Antibody variants against a Corynebacterium CHY-type domain-containing protein

A tryptophan flanked by two histidines marks the binding site on this CHY-type domain-containing protein from Corynebacterium. It lies in a loop, and the rest of the site mixes loops with short helices. The binder is an antibody Fv.

Target sequence: MKIRGAIDAEGRCKHWHSPLDVVANKCANCGEYFACALCHAELTDHEFGPMLVDAPAALCGSCDLEMDYRLYSSVEACPQCGHMFNPGCSAHAGIYFQVTS

Starting Fv: VH: QVQLQQWGAGLLKPSETLSLTCAVYGGSFNHYYWSWIRQPPGKGLEWIGEITPGGSTIYNPSLKSRVTMSVDTSKNQFSLKVSSVTAADTAVYFCARIVPSFGEMDVWGKGTTVTVSS VL: QSVLTQPPSASGTPGQRVSISCSGSSSNSGKSVVWWYQQLPGTAPKLLIFFNKRRPSGVPDRFSGSKSGTSASLAISGLRSEDEADYYCAARDLKESIPVFGTGTKVTVL

Predicted starting complex, target first:
Amino acid sequence: MKIRGAIDAEGRCKHWHSPLDVVANKCANCGEYFACALCHAELTDHEFGPMLVDAPAALCGSCDLEMDYRLYSSVEACPQCGHMFNPGCSAHAGIYFQVTS
Amino acid sequence: QVQLQQWGAGLLKPSETLSLTCAVYGGSFNHYYWSWIRQPPGKGLEWIGEITPGGSTIYNPSLKSRVTMSVDTSKNQFSLKVSSVTAADTAVYFCARIVPSFGEMDVWGKGTTVTVSS
Amino acid sequence: QSVLTQPPSASGTPGQRVSISCSGSSSNSGKSVVWWYQQLPGTAPKLLIFFNKRRPSGVPDRFSGSKSGTSASLAISGLRSEDEADYYCAARDLKESIPVFGTGTKVTVL
């Protein structure tokens, strides 16, 4: 899987490169995966577009598993390969997915 | 809810080393980046540096030669040292949590006043 | 190192709209993302706006952010006495990849 802004094979970027920073998110406006929101802002000329909640749009950079909102928001680690995720995604869910509360 | 508690010596003489610690309560330590910010009396905010839970650091270039940050993951703590202090280092020092991806500093400590005698 | 310039002060009467500009140098131009922090007297800064215009939970919608090119703006509509504070923008320097705070704006409610 191609992850824009990645500096390694697992999707870490110059902004966030701790061992847990392996989740990439798909932008609805261009259909590409980005390592982080700052990468998207630096590499594109459009706003990050949130994906529908049932779209596979969160990517485990370690094993390439794609997850929809329900799966991604319910795990602390990749359900396929076991790699731990950075849980900061819950604070940003409404930016990556079209979540209504 | 996450709280940051900070402590350290508040009165220093010139040439001493400033040492501050920030402890994280009520939340994960390993899933965020951690930062120190300072504010001289009557002046604006100055970012000092950030540290990952794994110990990787980035420092403000104007301070880099005198600054060391560290983590103690077993205690959910991170620390700041500033060597060779002068009166220009007198400030309120804040620790803060950085949320990865969007980079906001969403939780701050209450501040520690550090005075360097002239 | 980049400098983010803000007016040193702004004022209004209750109910009015106050805007605060934040202007960057070339190293934080166009592509950089802007944050805003509110600092009430004697307290730590508090996150007000992130990612140019997003409000965290608990921030009233009378605070709004916008960005156009190298310039960002914070607007406070329906100004209230509790809005009297210092306001700082922040951005990440694209070359050094570090946060830089703006010079700060003191908002006074008349």

All structures and binding effects described here are computational predictions, which only experiments could confirm. Antibody residues carry H: for the heavy chain or L: for the light chain, numbered sequentially along each, and target residues have no prefix. Each variant is compared with its parent, the best design up to that point.

1. What does H:G103I do in CDR-H3? It is predicted to impair binding. The glycine only grazes Trp16, and with isoleucine the antibody cannot be placed reliably on the target. The loop may lack room for a side chain here, or need glycine's backbone freedom.

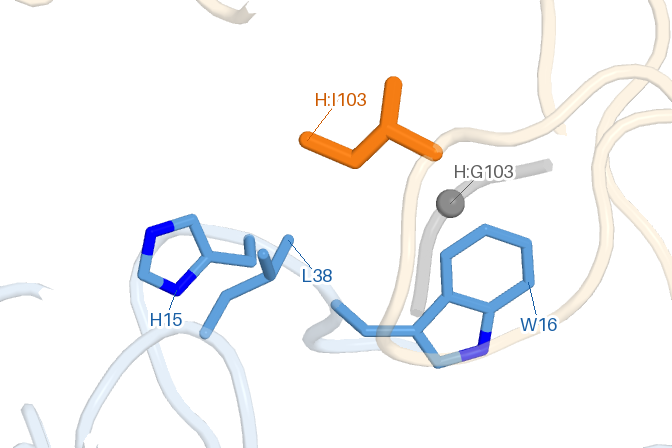
H:G103I near His15, Trp16 and Leu38, with the old side chain gray, the new one orange and target residues blue. Each close-up shows one of several predicted models, with close polar atoms joined by dashes; the description keeps to bonds found in a majority of the models.

2. How does H:S101D, in the same loop, fare? It ranks better and becomes the parent. Aspartate keeps serine's hydrogen bonds to Tyr96 and the Ala37 backbone, and the one from its own backbone to Trp16. It adds a hydrogen bond to His92 and lies against Cys36, His92 and Tyr96, while H:Tyr32 gains contact with Pro87. A carboxylate, with two accepting oxygens, probably suits this cluster of donors better than a hydroxyl.

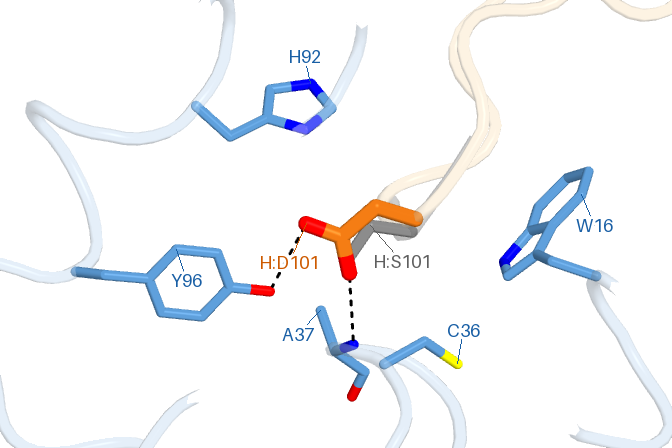
H:S101D among Trp16, Cys36, Ala37, His92 and Tyr96.

3. What if H:P100G in CDR-H3 is paired with L:P99D in CDR-L3? Predicted affinity decreases sharply. H:Pro100 rests against Trp16 and Asn86, L:Pro99 has no lasting target contact, and the variant yields no dependable binding geometry. Removing the prolines may loosen both loops, but the two effects cannot be separated.

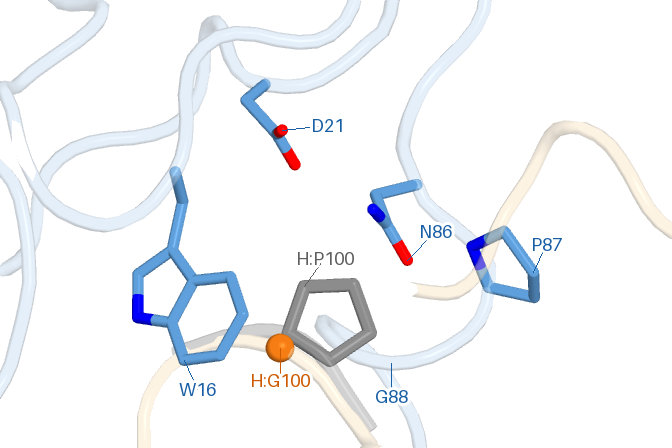
H:P100G with Trp16, Asp21, Asn86 and Pro87.

4. Does H:G54S in CDR-H2 make a difference? It is computed to be unfavorable. Glycine makes no consistent contact, whereas serine brushes Pro19, and H:Asp101 loses its packing against His92. These small shifts do not clearly explain the result.

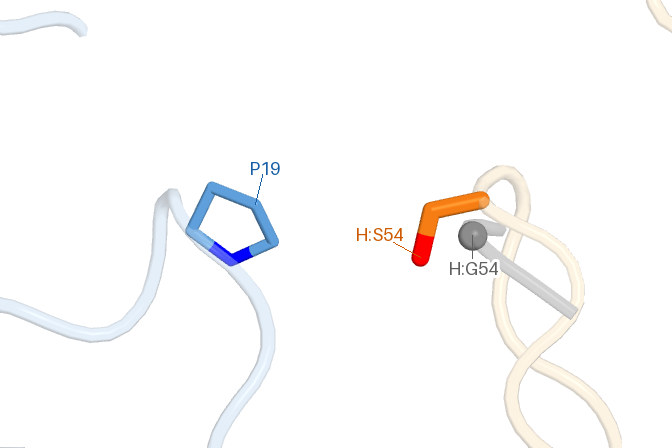
H:G54S beside Pro19.

5. What comes of H:P100S alone? This variant ranks far worse. Proline's contacts with Trp16 and Asn86 give way to a complex too uncertain to interpret. Its ring may help shape CDR-H3 to fit the site.

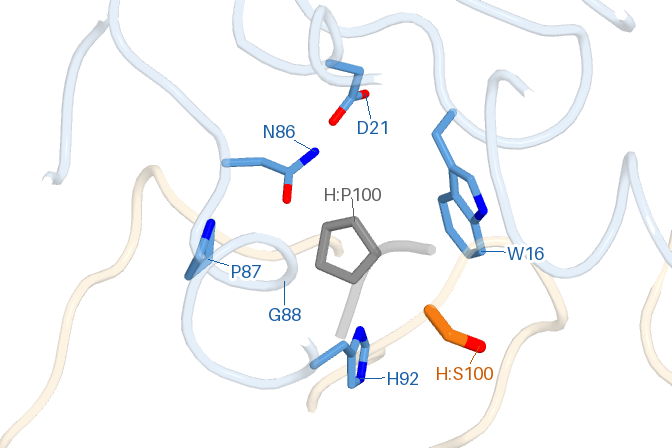
H:P100S laid onto the parent's pose, with Trp16, Asp21, Asn86 and His92.

6. How does leucine do in CDR-H3, as H:G103L? It is predicted to impair binding severely. As with isoleucine, replacing the glycine at the edge of Trp16 leaves no trustworthy model of the complex. Both results suggest that bulk does not fit here.

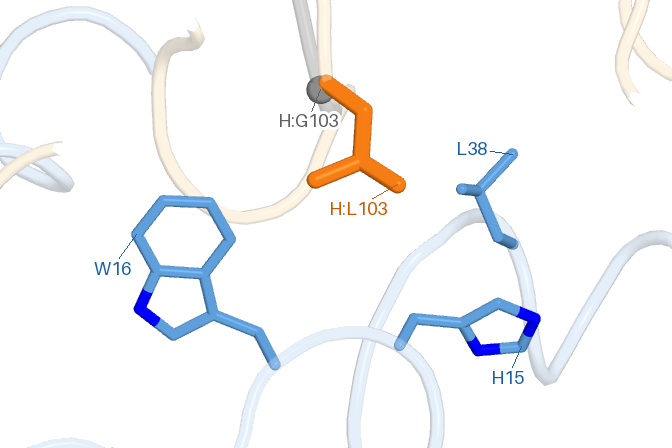
H:G103L near His15, Trp16 and Leu38.

7. What happens with L:K31V in CDR-L1 and L:R54W in CDR-L2? Predicted affinity increases, and both mutations are carried forward. L:Val31 touches Asp45 where lysine touched Glu42, and L:Trp54 takes over arginine's contact with Ile95. The framework residue L:Phe50 gains contact with His92, although H:Asp101 stops packing there and L:Lys53 loses its salt bridge to Glu47. An aromatic face may cover the hydrophobic Ile95 better, but this pair alone cannot assign the credit.

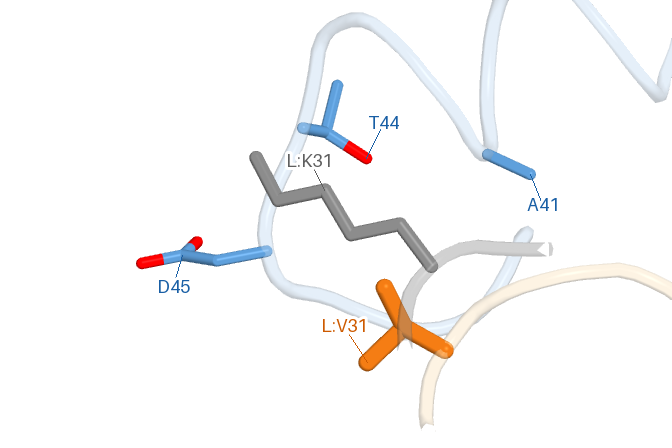
L:K31V with Ala41, Thr44 and Asp45, the old binder laid onto the new pose.

8. Where do H:Y33L in CDR-H1 and H:S56G in CDR-H2 leave the design? It ranks far worse. H:Tyr33 lies against Trp16 and Ser18 and hydrogen-bonds to Asp21 and the backbones of His17 and Ser18. Leucine retains only the Trp16 contact, and H:Gly56 gives up serine's faint touch on His17. The lost hydrogen bonds are the likelier cause, and the return of the L:Lys53 salt bridge does not compensate.

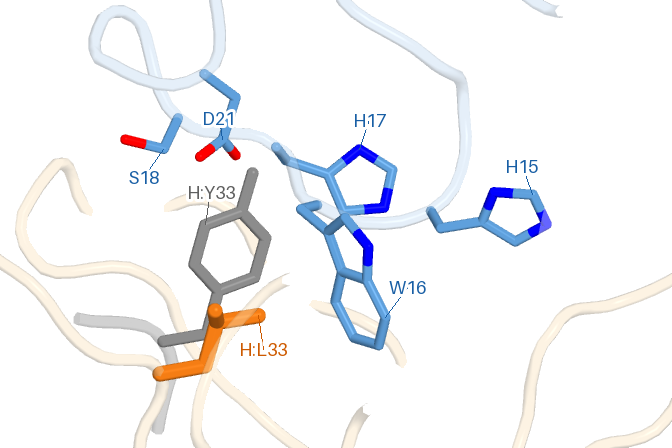
H:Y33L with Trp16, His17, Ser18 and Asp21.

9. What is the effect of H:F102H in CDR-H3? It is computed to be strongly unfavorable. Phenylalanine nestles among Ala37, His92, Ile95 and Tyr96. Histidine hydrogen-bonds to His92 and still touches Ile95, but loses Ala37 and Tyr96. Among other shifts, L:Phe50 also parts from Ile95. This helical patch appears to prefer a larger, nonpolar ring.

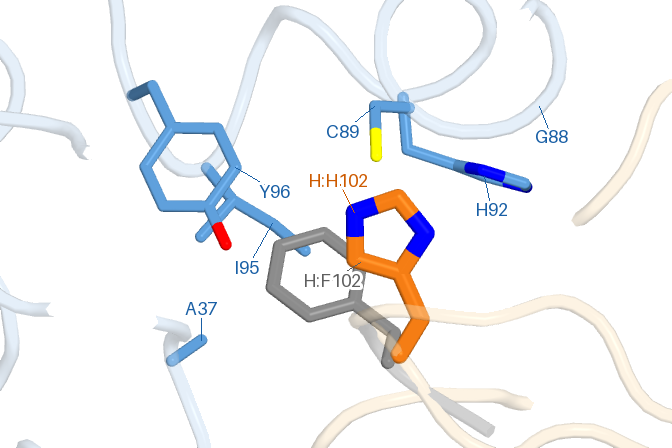
H:F102H among Ala37, His92, Ile95 and Tyr96.

10. What about H:Y33Q together with L:S97G in CDR-L3? Predicted affinity decreases. Glutamine touches Trp16 but, although polar, reproduces none of tyrosine's hydrogen bonds. Glycine also removes those from L:Ser97 to His15 and Glu42, so either mutation could contribute.

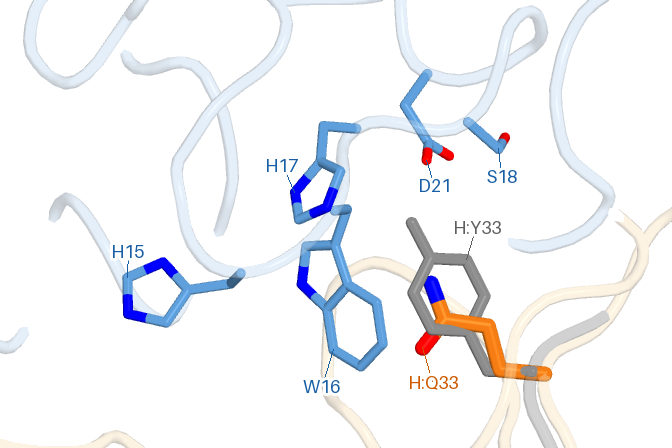
H:Y33Q with Trp16, His17, Ser18 and Asp21.

11. How does the hydrophobic mutation H:P100I compare? It ranks far below the parent. Isoleucine keeps proline's contacts with Trp16 and Asn86 and reaches Asp21, while H:Glu104 no longer rests against His92. Hydrophobic contact alone seems insufficient, which points to a role for proline's constrained backbone.

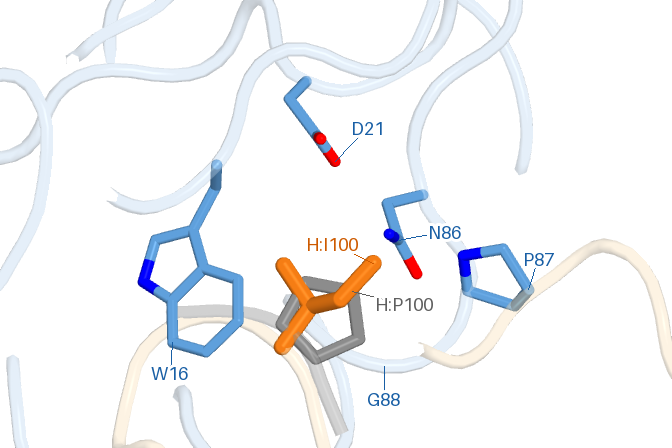
H:P100I near Trp16, Asp21 and Asn86.

12. What follows from H:T52E in CDR-H2? It is predicted to improve binding and joins the parent. Threonine has no steady partner on the target, whereas the longer glutamate reaches His17. Neighboring H:Pro53 now meets Ser18 and L:Lys53 regains its salt bridge to Glu47, though L:Phe50 leaves His92. Fuller coverage of the tryptophan's loop plausibly explains the gain.

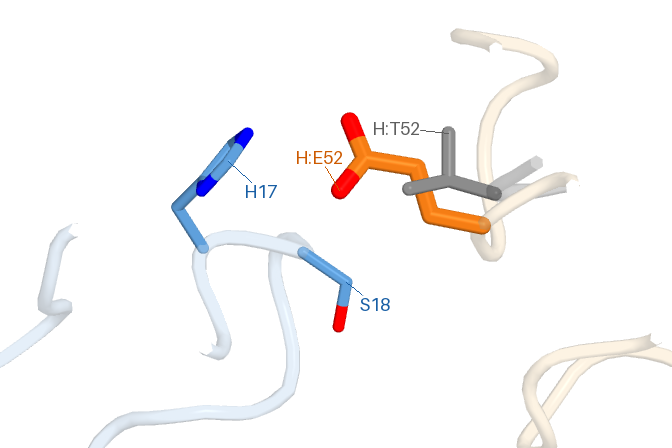
H:T52E beside His17 and Ser18.

13. And L:R92I, in CDR-L3? The variant ranks worse. Arginine skims Trp16 and Leu38, isoleucine skims Leu38 and Glu42, and L:Phe51 loses contact with Leu38. Poorer coverage of that leucine may matter, but such light contacts offer only a partial explanation.

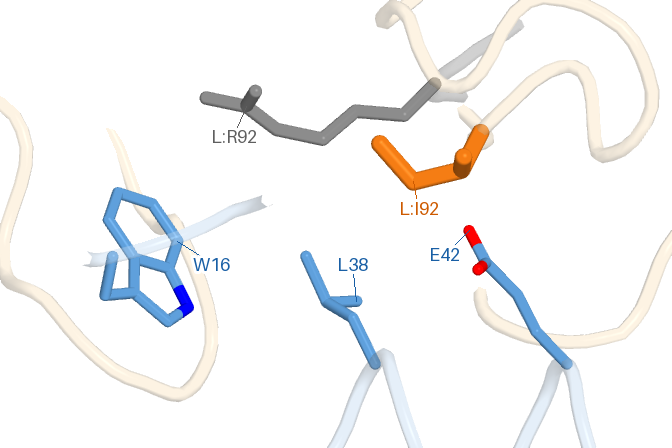
L:R92I with Trp16, Leu38 and Glu42.

14. What does restoring lysine with L:V31K do? Predicted affinity is essentially unchanged, so valine stays. In this parent valine has no persistent contact, and lysine only brushes Ala41, Glu42 and Thr44. This suggests that L:R54W supplies most of the gain in variant 7.

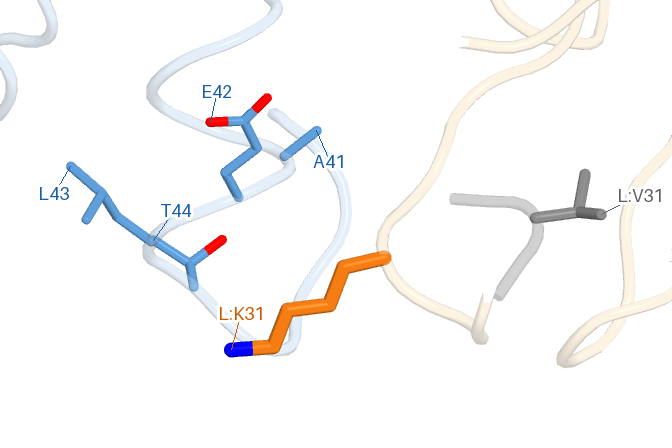
L:V31K with Ala41, Glu42 and Thr44, the old binder laid onto the new pose.

15. How do H:Y33A and L:S97F perform together? The pair is computed to be highly unfavorable. Alanine keeps a Trp16 contact but none of tyrosine's hydrogen bonds. Phenylalanine settles against His15 and Leu38, where serine now only grazes His15. H:Asp101 loses its backbone bond to Trp16 and its Cys36 contact, and sits near the like-charged Asp21. The added hydrophobic contacts apparently cannot offset the disturbed polar network.

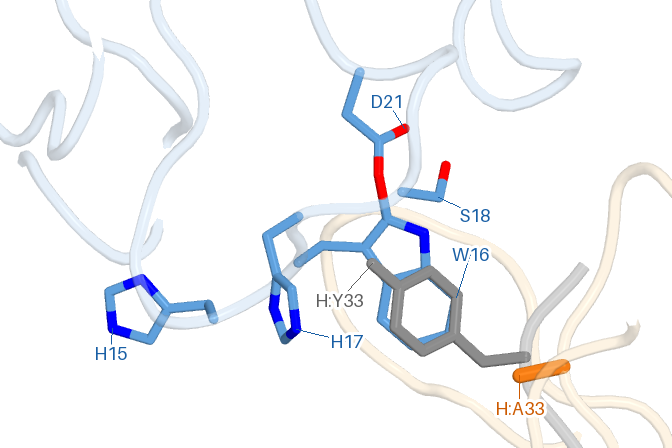
H:Y33A with Trp16, His17, Ser18 and Asp21.

16. What results from swapping aromatic rings in CDR-L2 with L:W54Y? It ranks about level with the parent, which keeps tryptophan. Both rings lie against Ile95, and L:Phe51 picks up Ala41 in the variant. Either aromatic face seems adequate.

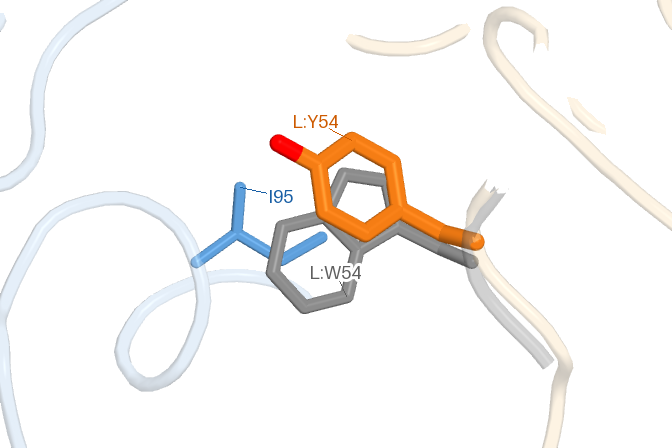
L:W54Y beside Ile95.

17. How does H:P100S fare in the current parent? It is predicted to impair binding, though less severely than in variant 5. Proline here touches Trp16, Asn86 and Pro87. Serine keeps Trp16 and hydrogen-bonds to Asp21 and Asn86, but H:Asp101 loses its bond to His92 and H:Pro53 leaves Ser18. The new bonds probably cannot replace the loop shape that proline provides.

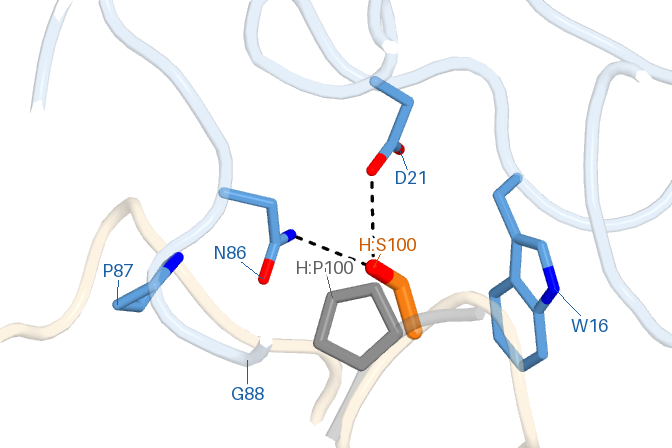
H:P100S with Trp16, Asp21, Asn86 and Pro87.

18. What does H:E104V do in CDR-H3? Predicted affinity decreases steeply. Glutamate lies against His92 and hydrogen-bonds to it, while valine makes no stable target contact. H:Asp101 also loses its bond to His92, and H:Pro100 its contact with Pro87. The two acidic residues may work together to hold this histidine.

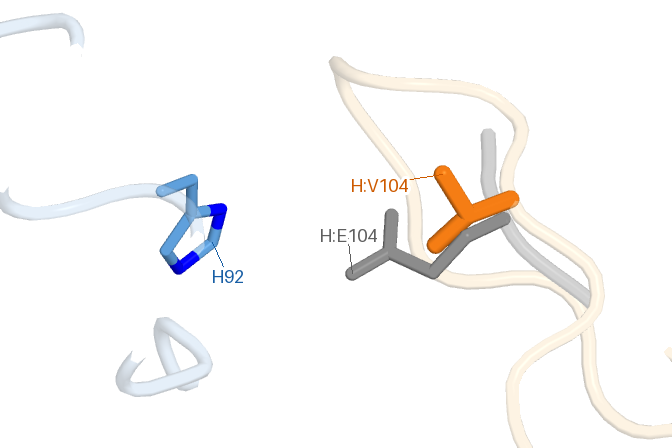
H:E104V beside His92.

The best design overall is variant 12, which carries H:T52E, H:S101D, L:K31V and L:R54W. It ranks far better than the start, and its interface is predicted with confidence.

Final Fv: VH: QVQLQQWGAGLLKPSETLSLTCAVYGGSFNHYYWSWIRQPPGKGLEWIGEIEPGGSTIYNPSLKSRVTMSVDTSKNQFSLKVSSVTAADTAVYFCARIVPDFGEMDVWGKGTTVTVSS VL: QSVLTQPPSASGTPGQRVSISCSGSSSNSGVSVVWWYQQLPGTAPKLLIFFNKWRPSGVPDRFSGSKSGTSASLAISGLRSEDEADYYCAARDLKESIPVFGTGTKVTVL

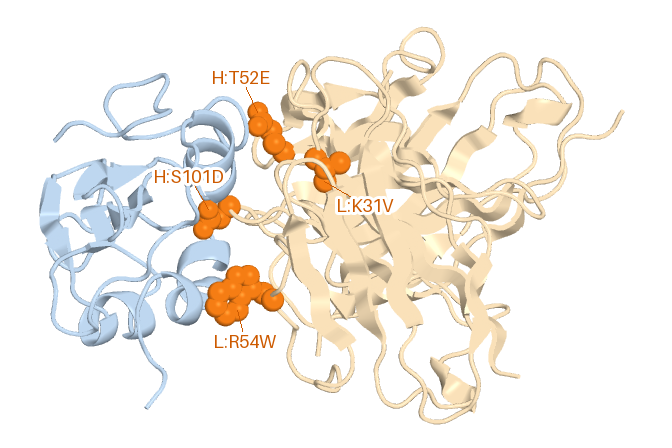
The whole final complex, with the target pale blue, the binder pale orange and side chains that differ from the start as orange spheres.

The predictions favor a binder whose heavy chain spans the Trp16 loop and the helical patch of His92, Ile95 and Tyr96. At the loop they favor H:Tyr33, which offers both a ring and a hydrogen-bonding hydroxyl, although it is only ever replaced alongside a second mutation. The long H:Glu52 extends coverage to His17. In CDR-H3 they favor a rigid H:Pro100, carboxylates at H:Asp101 and H:Glu104 for His92, the nonpolar ring of H:Phe102 and a minimal H:Gly103. In the light chain, tryptophan or tyrosine at L:54 suits Ile95, while L:31 accepts valine or lysine. The changes to avoid, on these predictions, are replacing H:Pro100, adding bulk at H:103, putting a polar ring at H:102 and removing hydrogen bonds to the Trp16 loop or His92, along with the less costly H:G54S and L:R92I.